# Tuning a minibinder against phospholipase A2

A tyrosine juts from a helix of an insect (Neoptera) phospholipase A2, amid a largely hydrophobic surface. A 63-residue, three-helix minibinder is modelled against this site.

Target: MSMKIHDLKINGTFGLLKLDVTYIDYSKEIDQMIRTKWCGTGDIAKNYFDLGTESTVDACCRAHDLCPVKIRAYSKRYNLTNNSLYTKSHCKCDDRLFNCLKGSESQTANIMGNIYFNLVQVPCLEDTKIGRRFRNARNNF

Starting binder: DEFKKYYERMKDFIDKYISNKENKEYAYELLKEMFKSIKDEDEIEDIIIFFIYLIFKFEKEQQ

Predicted complex (target, then binder):
Amino acid sequence: MSMKIHDLKINGTFGLLKLDVTYIDYSKEIDQMIRTKWCGTGDIAKNYFDLGTESTVDACCRAHDLCPVKIRAYSKRYNLTNNSLYTKSHCKCDDRLFNCLKGSESQTANIMGNIYFNLVQVPCLEDTKIGRRFRNARNNF
Amino acid sequence: DEFKKYYERMKDFIDKYISNKENKEYAYELLKEMFKSIKDEDEIEDIIIFFIYLIFKFEKEQQ
Repeated sequence: MSMKIHDLKINGTFGLLKLDVTYIDYSKEIDQMIRTKWCGTGDIAKNYFDLGTESTVDACCRAHDLCPVKIRAYSKRYNLTNNSLYTKSHCKCDDRLFNCLKGSESQTANIMGNIYFNLVQVPCLEDTKIGRRFRNARNNF
Repeated sequence: DEFKKYYERMKDFIDKYISNKENKEYAYELLKEMFKSIKDEDEIEDIIIFFIYLIFKFEKEQQ
């Protein structure tokens, strides 16, 4: 087992494991492991042209990160409130991400798409005649 | 409720992406223990991110 038992410290308490998770930026660790710079927090990439070696998947993530219409976690925008842990983006950005990851056919893209659309099921913002509203995630990735 | 929905989705995700039986059983037990201790929805994100990390770590070690 590559993960050290004492590092997880599941001494009958998820409190210790939770603290380990919150003290370690696993989002940044994920980007490093899958050789991407845009799929985590986005603060690893040095500029627009800086892609990891998983460049096809990373370009998908880059385009999504640069979505102009989004609501950060626990924030209000566009007369909407995002009460969830996850940034919610415009449905066009999420649809583009879906198609981009699906079309890449890499195992990394398959996992990332399943996480975003099937596991987390991040809702997206759609335009209507009376304004923007949340749409349920596409969950058929 | 919402916790149960995430728990079931995490199980399906583990089943789909961890093929080694010992690693899969370890992941199931760890998931079960973590969800027993959840007190609010903020903890779900940390659990999901951790399991994403774990799955990629197991995948990398199979190479």

Every structure and binding outcome here comes from computation, not experiment. Each step mutates the incumbent, the best design so far, and is compared with it.

## Step 1: M10A, Y17S

Problem: What happens when two helix 1 side chains shrink?

Solution: The variant ranks lower and has no reliable pose. M10 lies against target L119, while Y17 touches target I111 and hydrogen-bonds to N110 and N114. Alanine and serine probably leave gaps, though their effects cannot be separated.

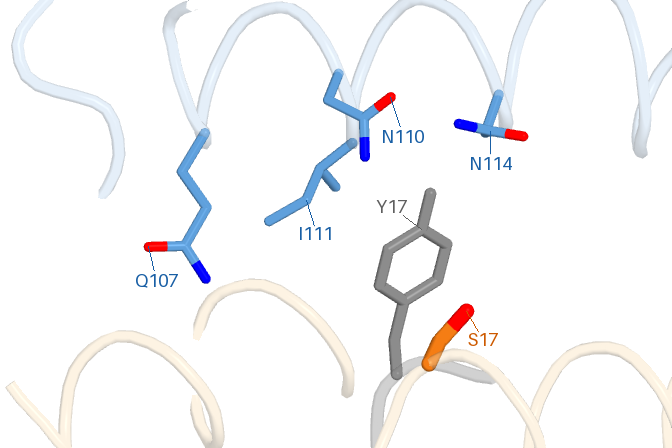
Y17S near target N110, I111 and N114, with the old side chain gray, the new orange and the target blue. Each close-up shows one of several predicted models, with close polar atoms joined by dashes; only those that persist from model to model count as bonds in the text.

## Step 2: E33R, Y53F, F56I

Problem: How does a charge reversal on helix 2 fare alongside two trimmed aromatics on helix 3?

Solution: Predicted affinity decreases, and the pose becomes uncertain. In the incumbent, E33 touches target F14, Y53 covers target Y26, E29, I30 and M33, and F56 reaches target I34, I111 and M112. Disturbing this broad aromatic packing is one plausible cause.

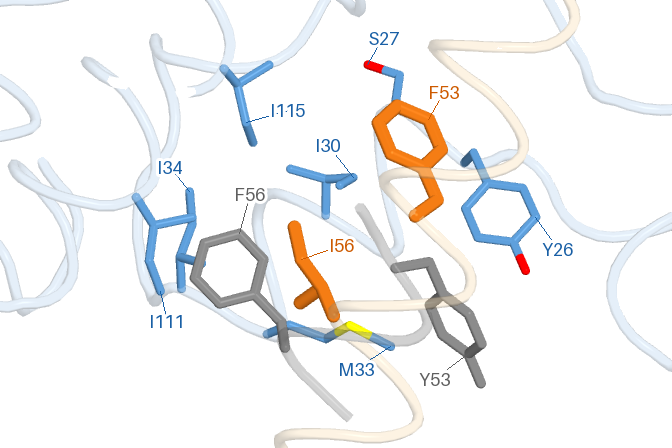
F56I and Y53F near target Y26, I30, M33 and I111.

## Step 3: Y17F

Problem: What does removing this helix 1 hydroxyl do?

Solution: It is predicted to stabilize the complex, and Y17F joins the incumbent. The hydrogen bonds disappear, but the ring still packs against target N110, I111 and N114. Packing apparently matters more here than a hydroxyl, which must shed water to bind.

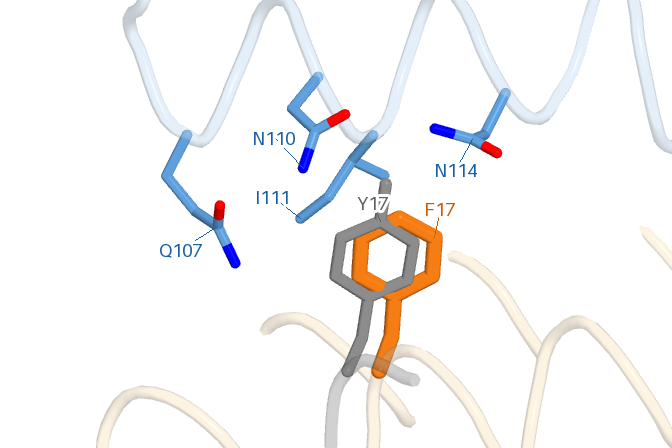
Y17F beside target N110, I111 and N114.

## Step 4: L30Y

Problem: How does tyrosine compare with leucine on helix 2?

Solution: It makes a poorer predicted binder. L30 rests on target F14, whereas tyrosine meets target I10 and L17 instead. The compact leucine may simply fit better.

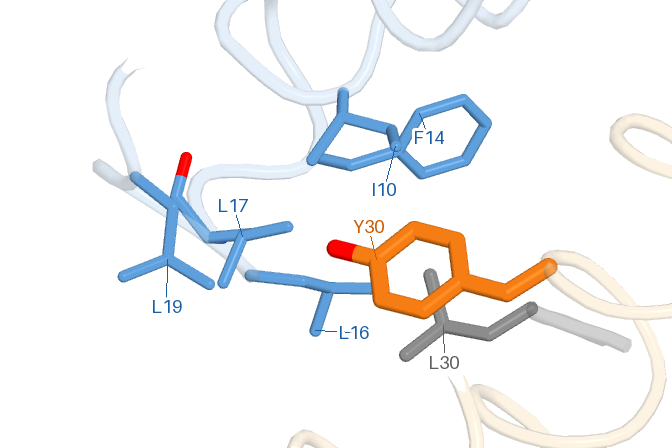
L30Y among target I10, F14 and L17.

## Step 5: F13L, D46K, I49Q

Problem: What follows from a smaller hydrophobe on helix 1, plus a charge reversal and an amide on helix 3?

Solution: Predicted affinity increases sharply, and all three mutations are kept. The binder repositions, with L13 retaining target I115 and L119, and K46 trading target K4 and I5 for T22. Unlike isoleucine, Q49 can hydrogen-bond, and it engages target D25 and the Y26 backbone. No single mutation can claim the gain.

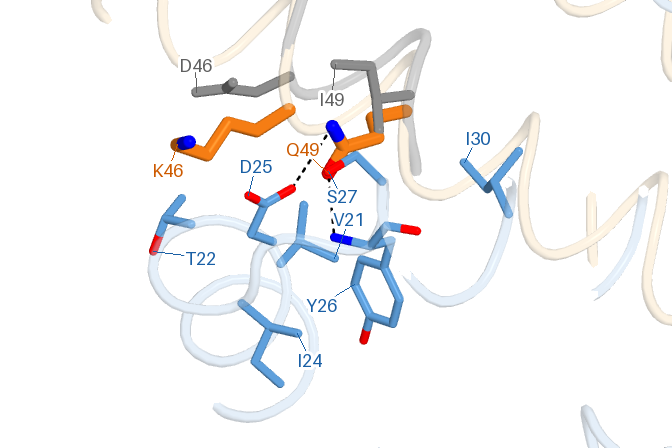
I49Q and D46K near target T22, D25, Y26 and S27.

## Step 6: E22L, Y26V

Problem: What do two aliphatic replacements on helix 2 do?

Solution: The design ranks much lower, with no dependable pose. Binder Y26 leans on target K9, while E22 has no lasting partner. Valine loses the ring and favors helices poorly, so either packing or folding could suffer.

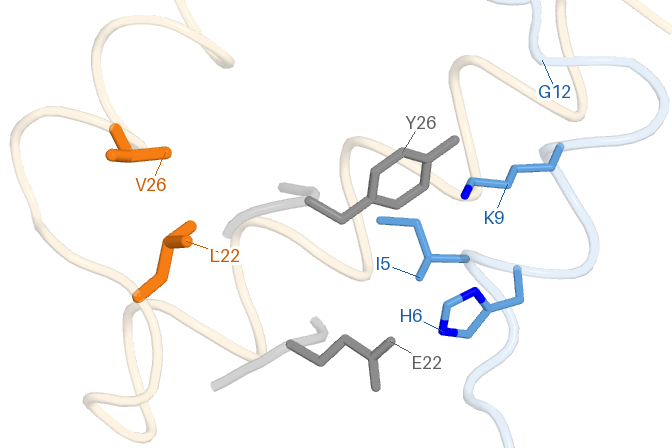
Y26V and E22L, laid onto the earlier pose, near target H6 and K9.

## Step 7: R9Y

Problem: Can tyrosine stand in for arginine on helix 1?

Solution: The swap is predicted to destabilize the complex greatly. R9 hydrogen-bonds to target Q121 and the L119 backbone. Tyrosine bonds to target N114 and N118 instead, and K16 loses its bond to N114. Arginine's reach and multiple donors seem better suited here.

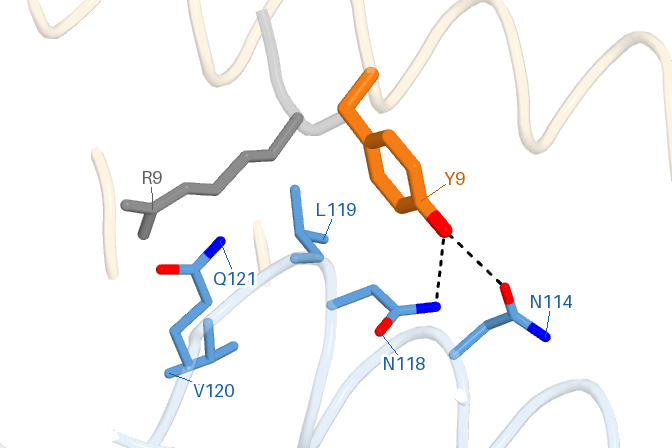
R9Y near target N114, N118, L119 and Q121.

## Step 8: D42L

Problem: What if leucine replaces an acid early in helix 3?

Solution: Predicted affinity is essentially unchanged, so the incumbent stays. Either side chain only grazes target L85, leaving little to gain or lose.

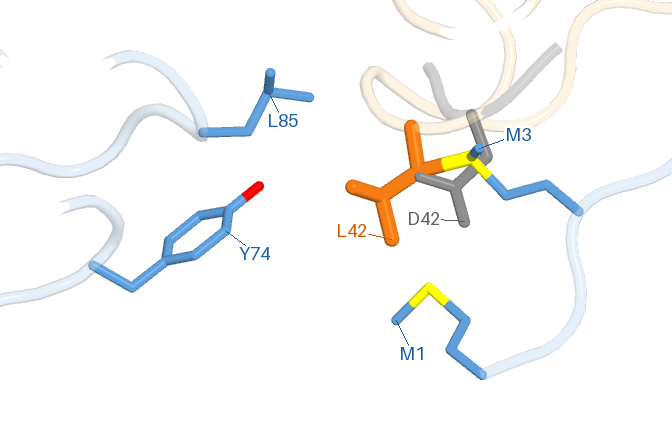
D42L near target Y74 and L85.

## Step 9: Y26W, A27H, E33V

Problem: How do two larger rings and a valine fare on helix 2?

Solution: The variant ranks lower. W26 leaves target K9 for I5, H6, L8 and F14; V33 still touches F14, and H27 finds no steady partner. Binder L13 loses target I115 and L119, so the new packing may come at helix 1's expense.

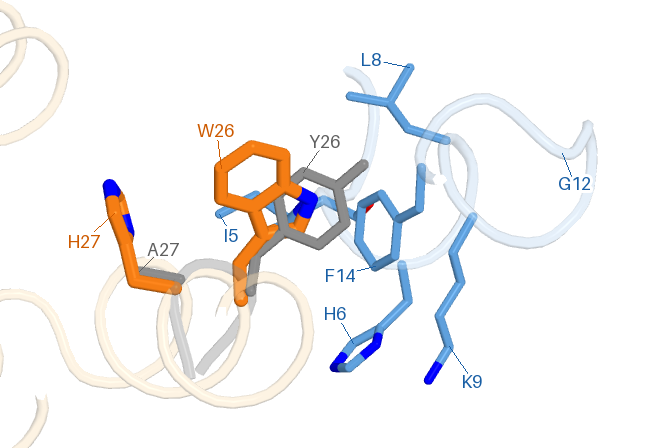
Y26W and A27H near target I5, H6, K9 and F14.

## Step 10: D42L, I52T

Problem: What happens when D42L is paired with a threonine in mid-helix 3?

Solution: The pair gives a better predicted binder and is carried forward. Since D42L alone is neutral, I52T is the likelier contributor. Threonine keeps target I30 and I115, and its smaller size may let F56 settle onto I30, a contact gained here.

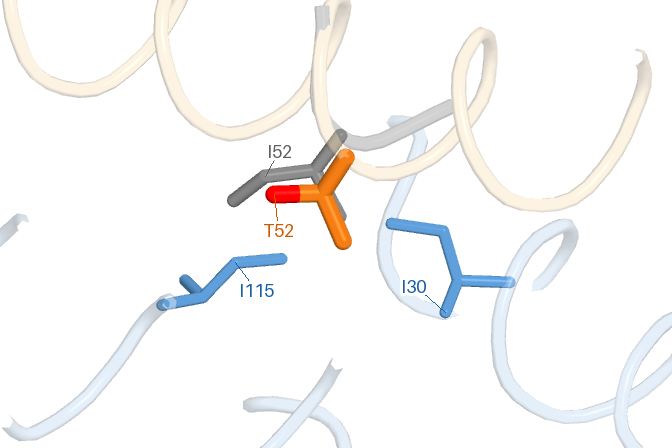
I52T beside target I30 and I115.

## Step 11: K24R, E41D

Problem: Do charge-preserving swaps on helices 2 and 3 matter?

Solution: The rank holds about level, and neither is kept. Position 24 stays clear of the target, while D41 preserves the hydrogen bond to target Y74 and the packing on L85.

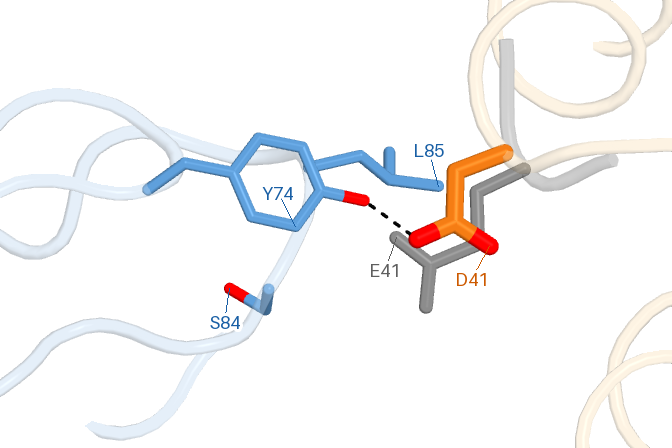
E41D near target Y74 and L85.

## Step 12: E45A, Q49F, K57Y

Problem: What if helix 3 becomes less polar?

Solution: Predicted affinity hardly moves, and the incumbent remains. A45 loses target Y86, F49 forfeits the bonds to target D25 and Y26, and Y57 packs more closely on target M33. Either these changes offset one another or the lost contacts count for little.

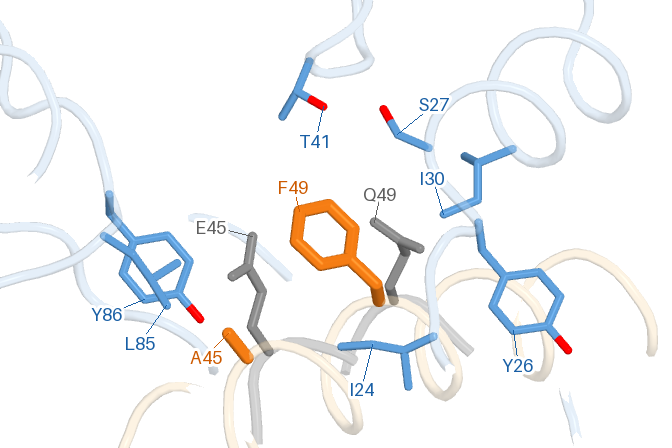
Q49F and E45A near target Y26, S27, L85 and Y86.

## Step 13: L13Y, K16Y

Problem: How do two tyrosines fare on helix 1?

Solution: They make a far poorer predicted binder. Y13 hydrogen-bonds to target N114 and N118 but gives up I115, and Y16 loses lysine's bond to N114. The new polar contacts apparently cannot repay these losses.

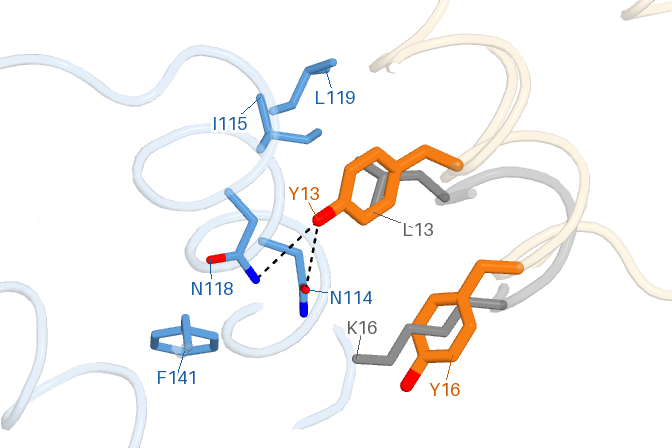
L13Y and K16Y near target N114, I115, N118 and L119.

## Step 14: E41D

Problem: What does this shorter helix 3 acid do alone?

Solution: It ranks about the same and is not adopted. Both carboxylates reach target Y74, and both side chains touch L85, so either length seems adequate.

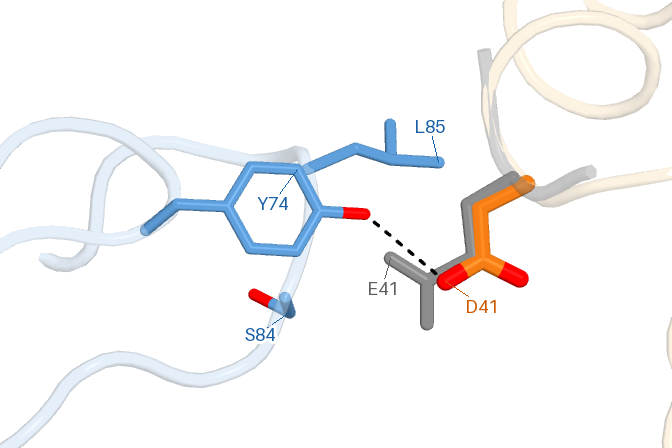
E41D with target Y74, S84 and L85.

## Step 15: K46N, K60Y

Problem: What follows from replacing two helix 3 lysines?

Solution: Predicted affinity decreases. N46 touches target V21 and T22. Y60 removes a like-charge pairing with target R35, packs on M33 and I34, and bonds to T108. These look favorable, but the pose shifts and binder E43 loses its salt bridge to target K18; the cause remains unclear.

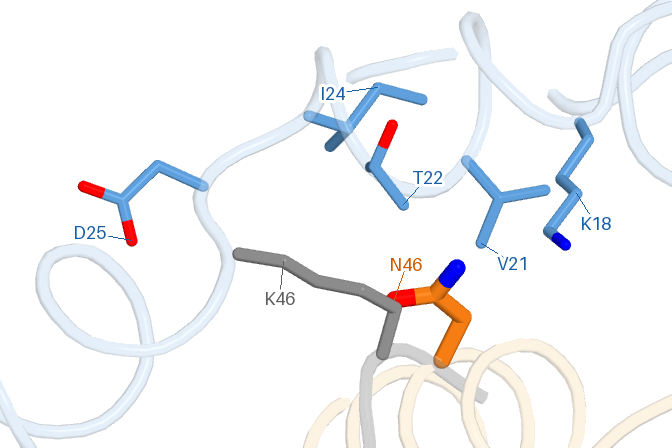
K46N near target K18, V21 and T22.

## Step 16: L30K, M34K

Problem: How does helix 2 respond to two new lysines?

Solution: They are predicted to destabilize the complex severely. K30 loses target F14, K34 loses target K18 and V21, and the displaced binder lets go of target Y74 and L85. Charged groups probably suit this greasy patch poorly, at least together.

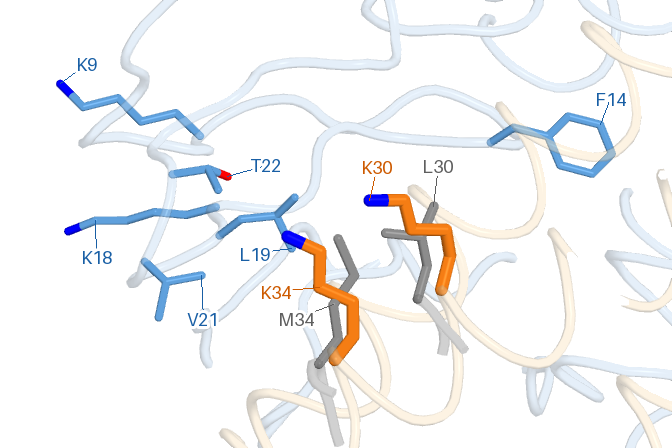
M34K and L30K near target F14, K18, L19 and V21.

## Step 17: I47V

Problem: Does one less carbon matter here on helix 3?

Solution: Predicted affinity stays about level, as does the choice of incumbent. I47 has no steady target contact and valine merely brushes target V21, suggesting a peripheral position.

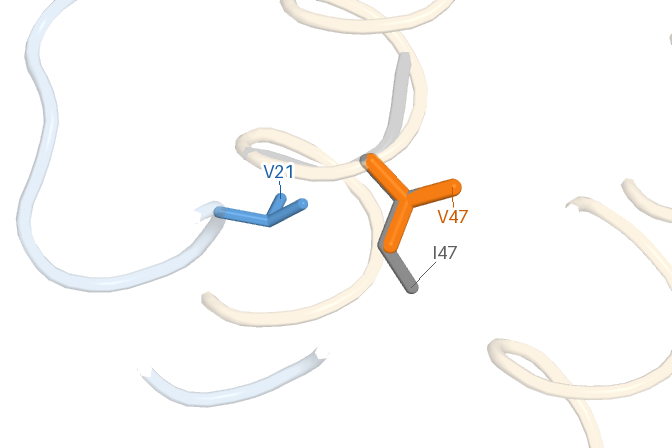
I47V near target V21.

## Step 18: M34K

Problem: What does this helix 2 lysine do alone?

Solution: The rank scarcely changes, and M34 stays. The pose shifts and K34 loses target K18 and V21, perhaps offset by a new bond from E45 to target Y86. This points to L30K, alone or in combination, as the problem in step 16.

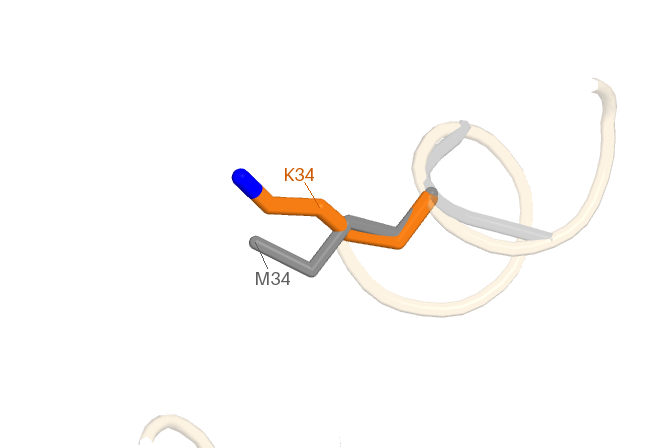
M34K, with the old binder laid onto the new pose and no target residue close enough to draw.

## Step 19: Y6I, F17M, K57Y

Problem: What if helix 1 loses two rings while helix 3 gains one?

Solution: The design ranks lower. I6 loses target V120, M17 retains only target I111, and R9 drops its bond to target Q121. Y57 packs on target I5 and M33, but thinner helix 1 packing plausibly outweighs this.

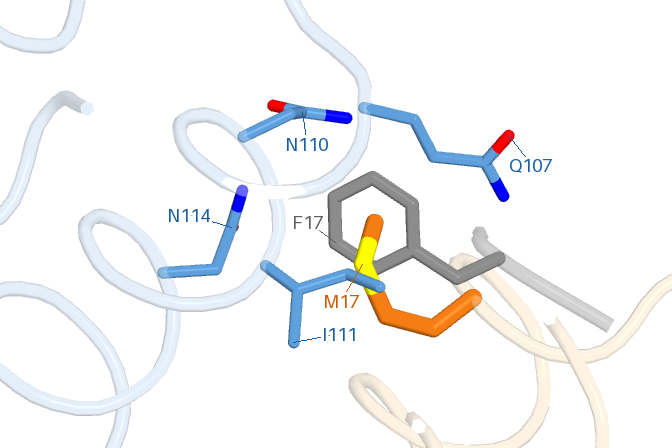
F17M near target N110, I111 and N114.

## The final design

The best design is the step 10 incumbent, carrying F13L, Y17F, D42L, D46K, I49Q and I52T. It ranks far higher than the start and has a confidently predicted interface.

Final binder: DEFKKYYERMKDLIDKFISNKENKEYAYELLKEMFKSIKDELEIEKIIQFFTYLIFKFEKEQQ

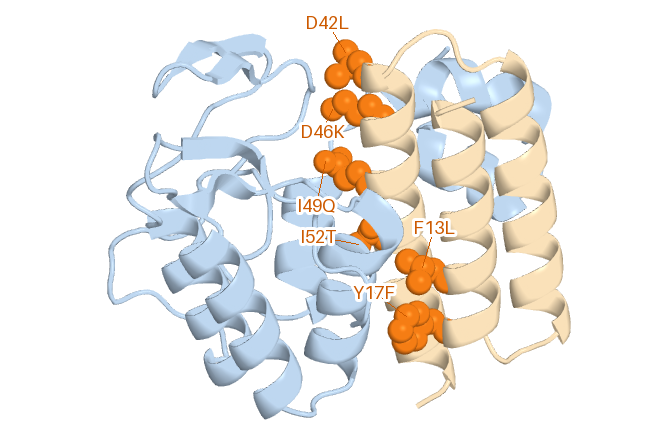
The final complex, with the target pale blue, the binder pale orange and the mutated side chains as orange spheres.

## What this target wants

On helix 1, the predictions favor arginine at 9 for target L119 and Q121, and phenylalanine at 17 against target N110, I111 and N114. On helix 2, they favor leucine at 30 against target F14. On helix 3, they lean toward a small side chain such as threonine at 52, beside target I30 and I115.

Other preferences rest on grouped mutations: leucine at 13, lysine at 16 and 46, tyrosine at 26, and Y53 and F56 over the hydrophobic patch around target I30 and M33. Glutamine at 49 suits target D25 but may be replaceable. Positions 24, 34, 41, 42 and 47 tolerate the swaps tried.

The predictions disfavor tyrosine at 9 or 30, paired tyrosines at 13 and 16, and paired lysines at 30 and 34. They also warn against trading established packing for new hydrogen bonds.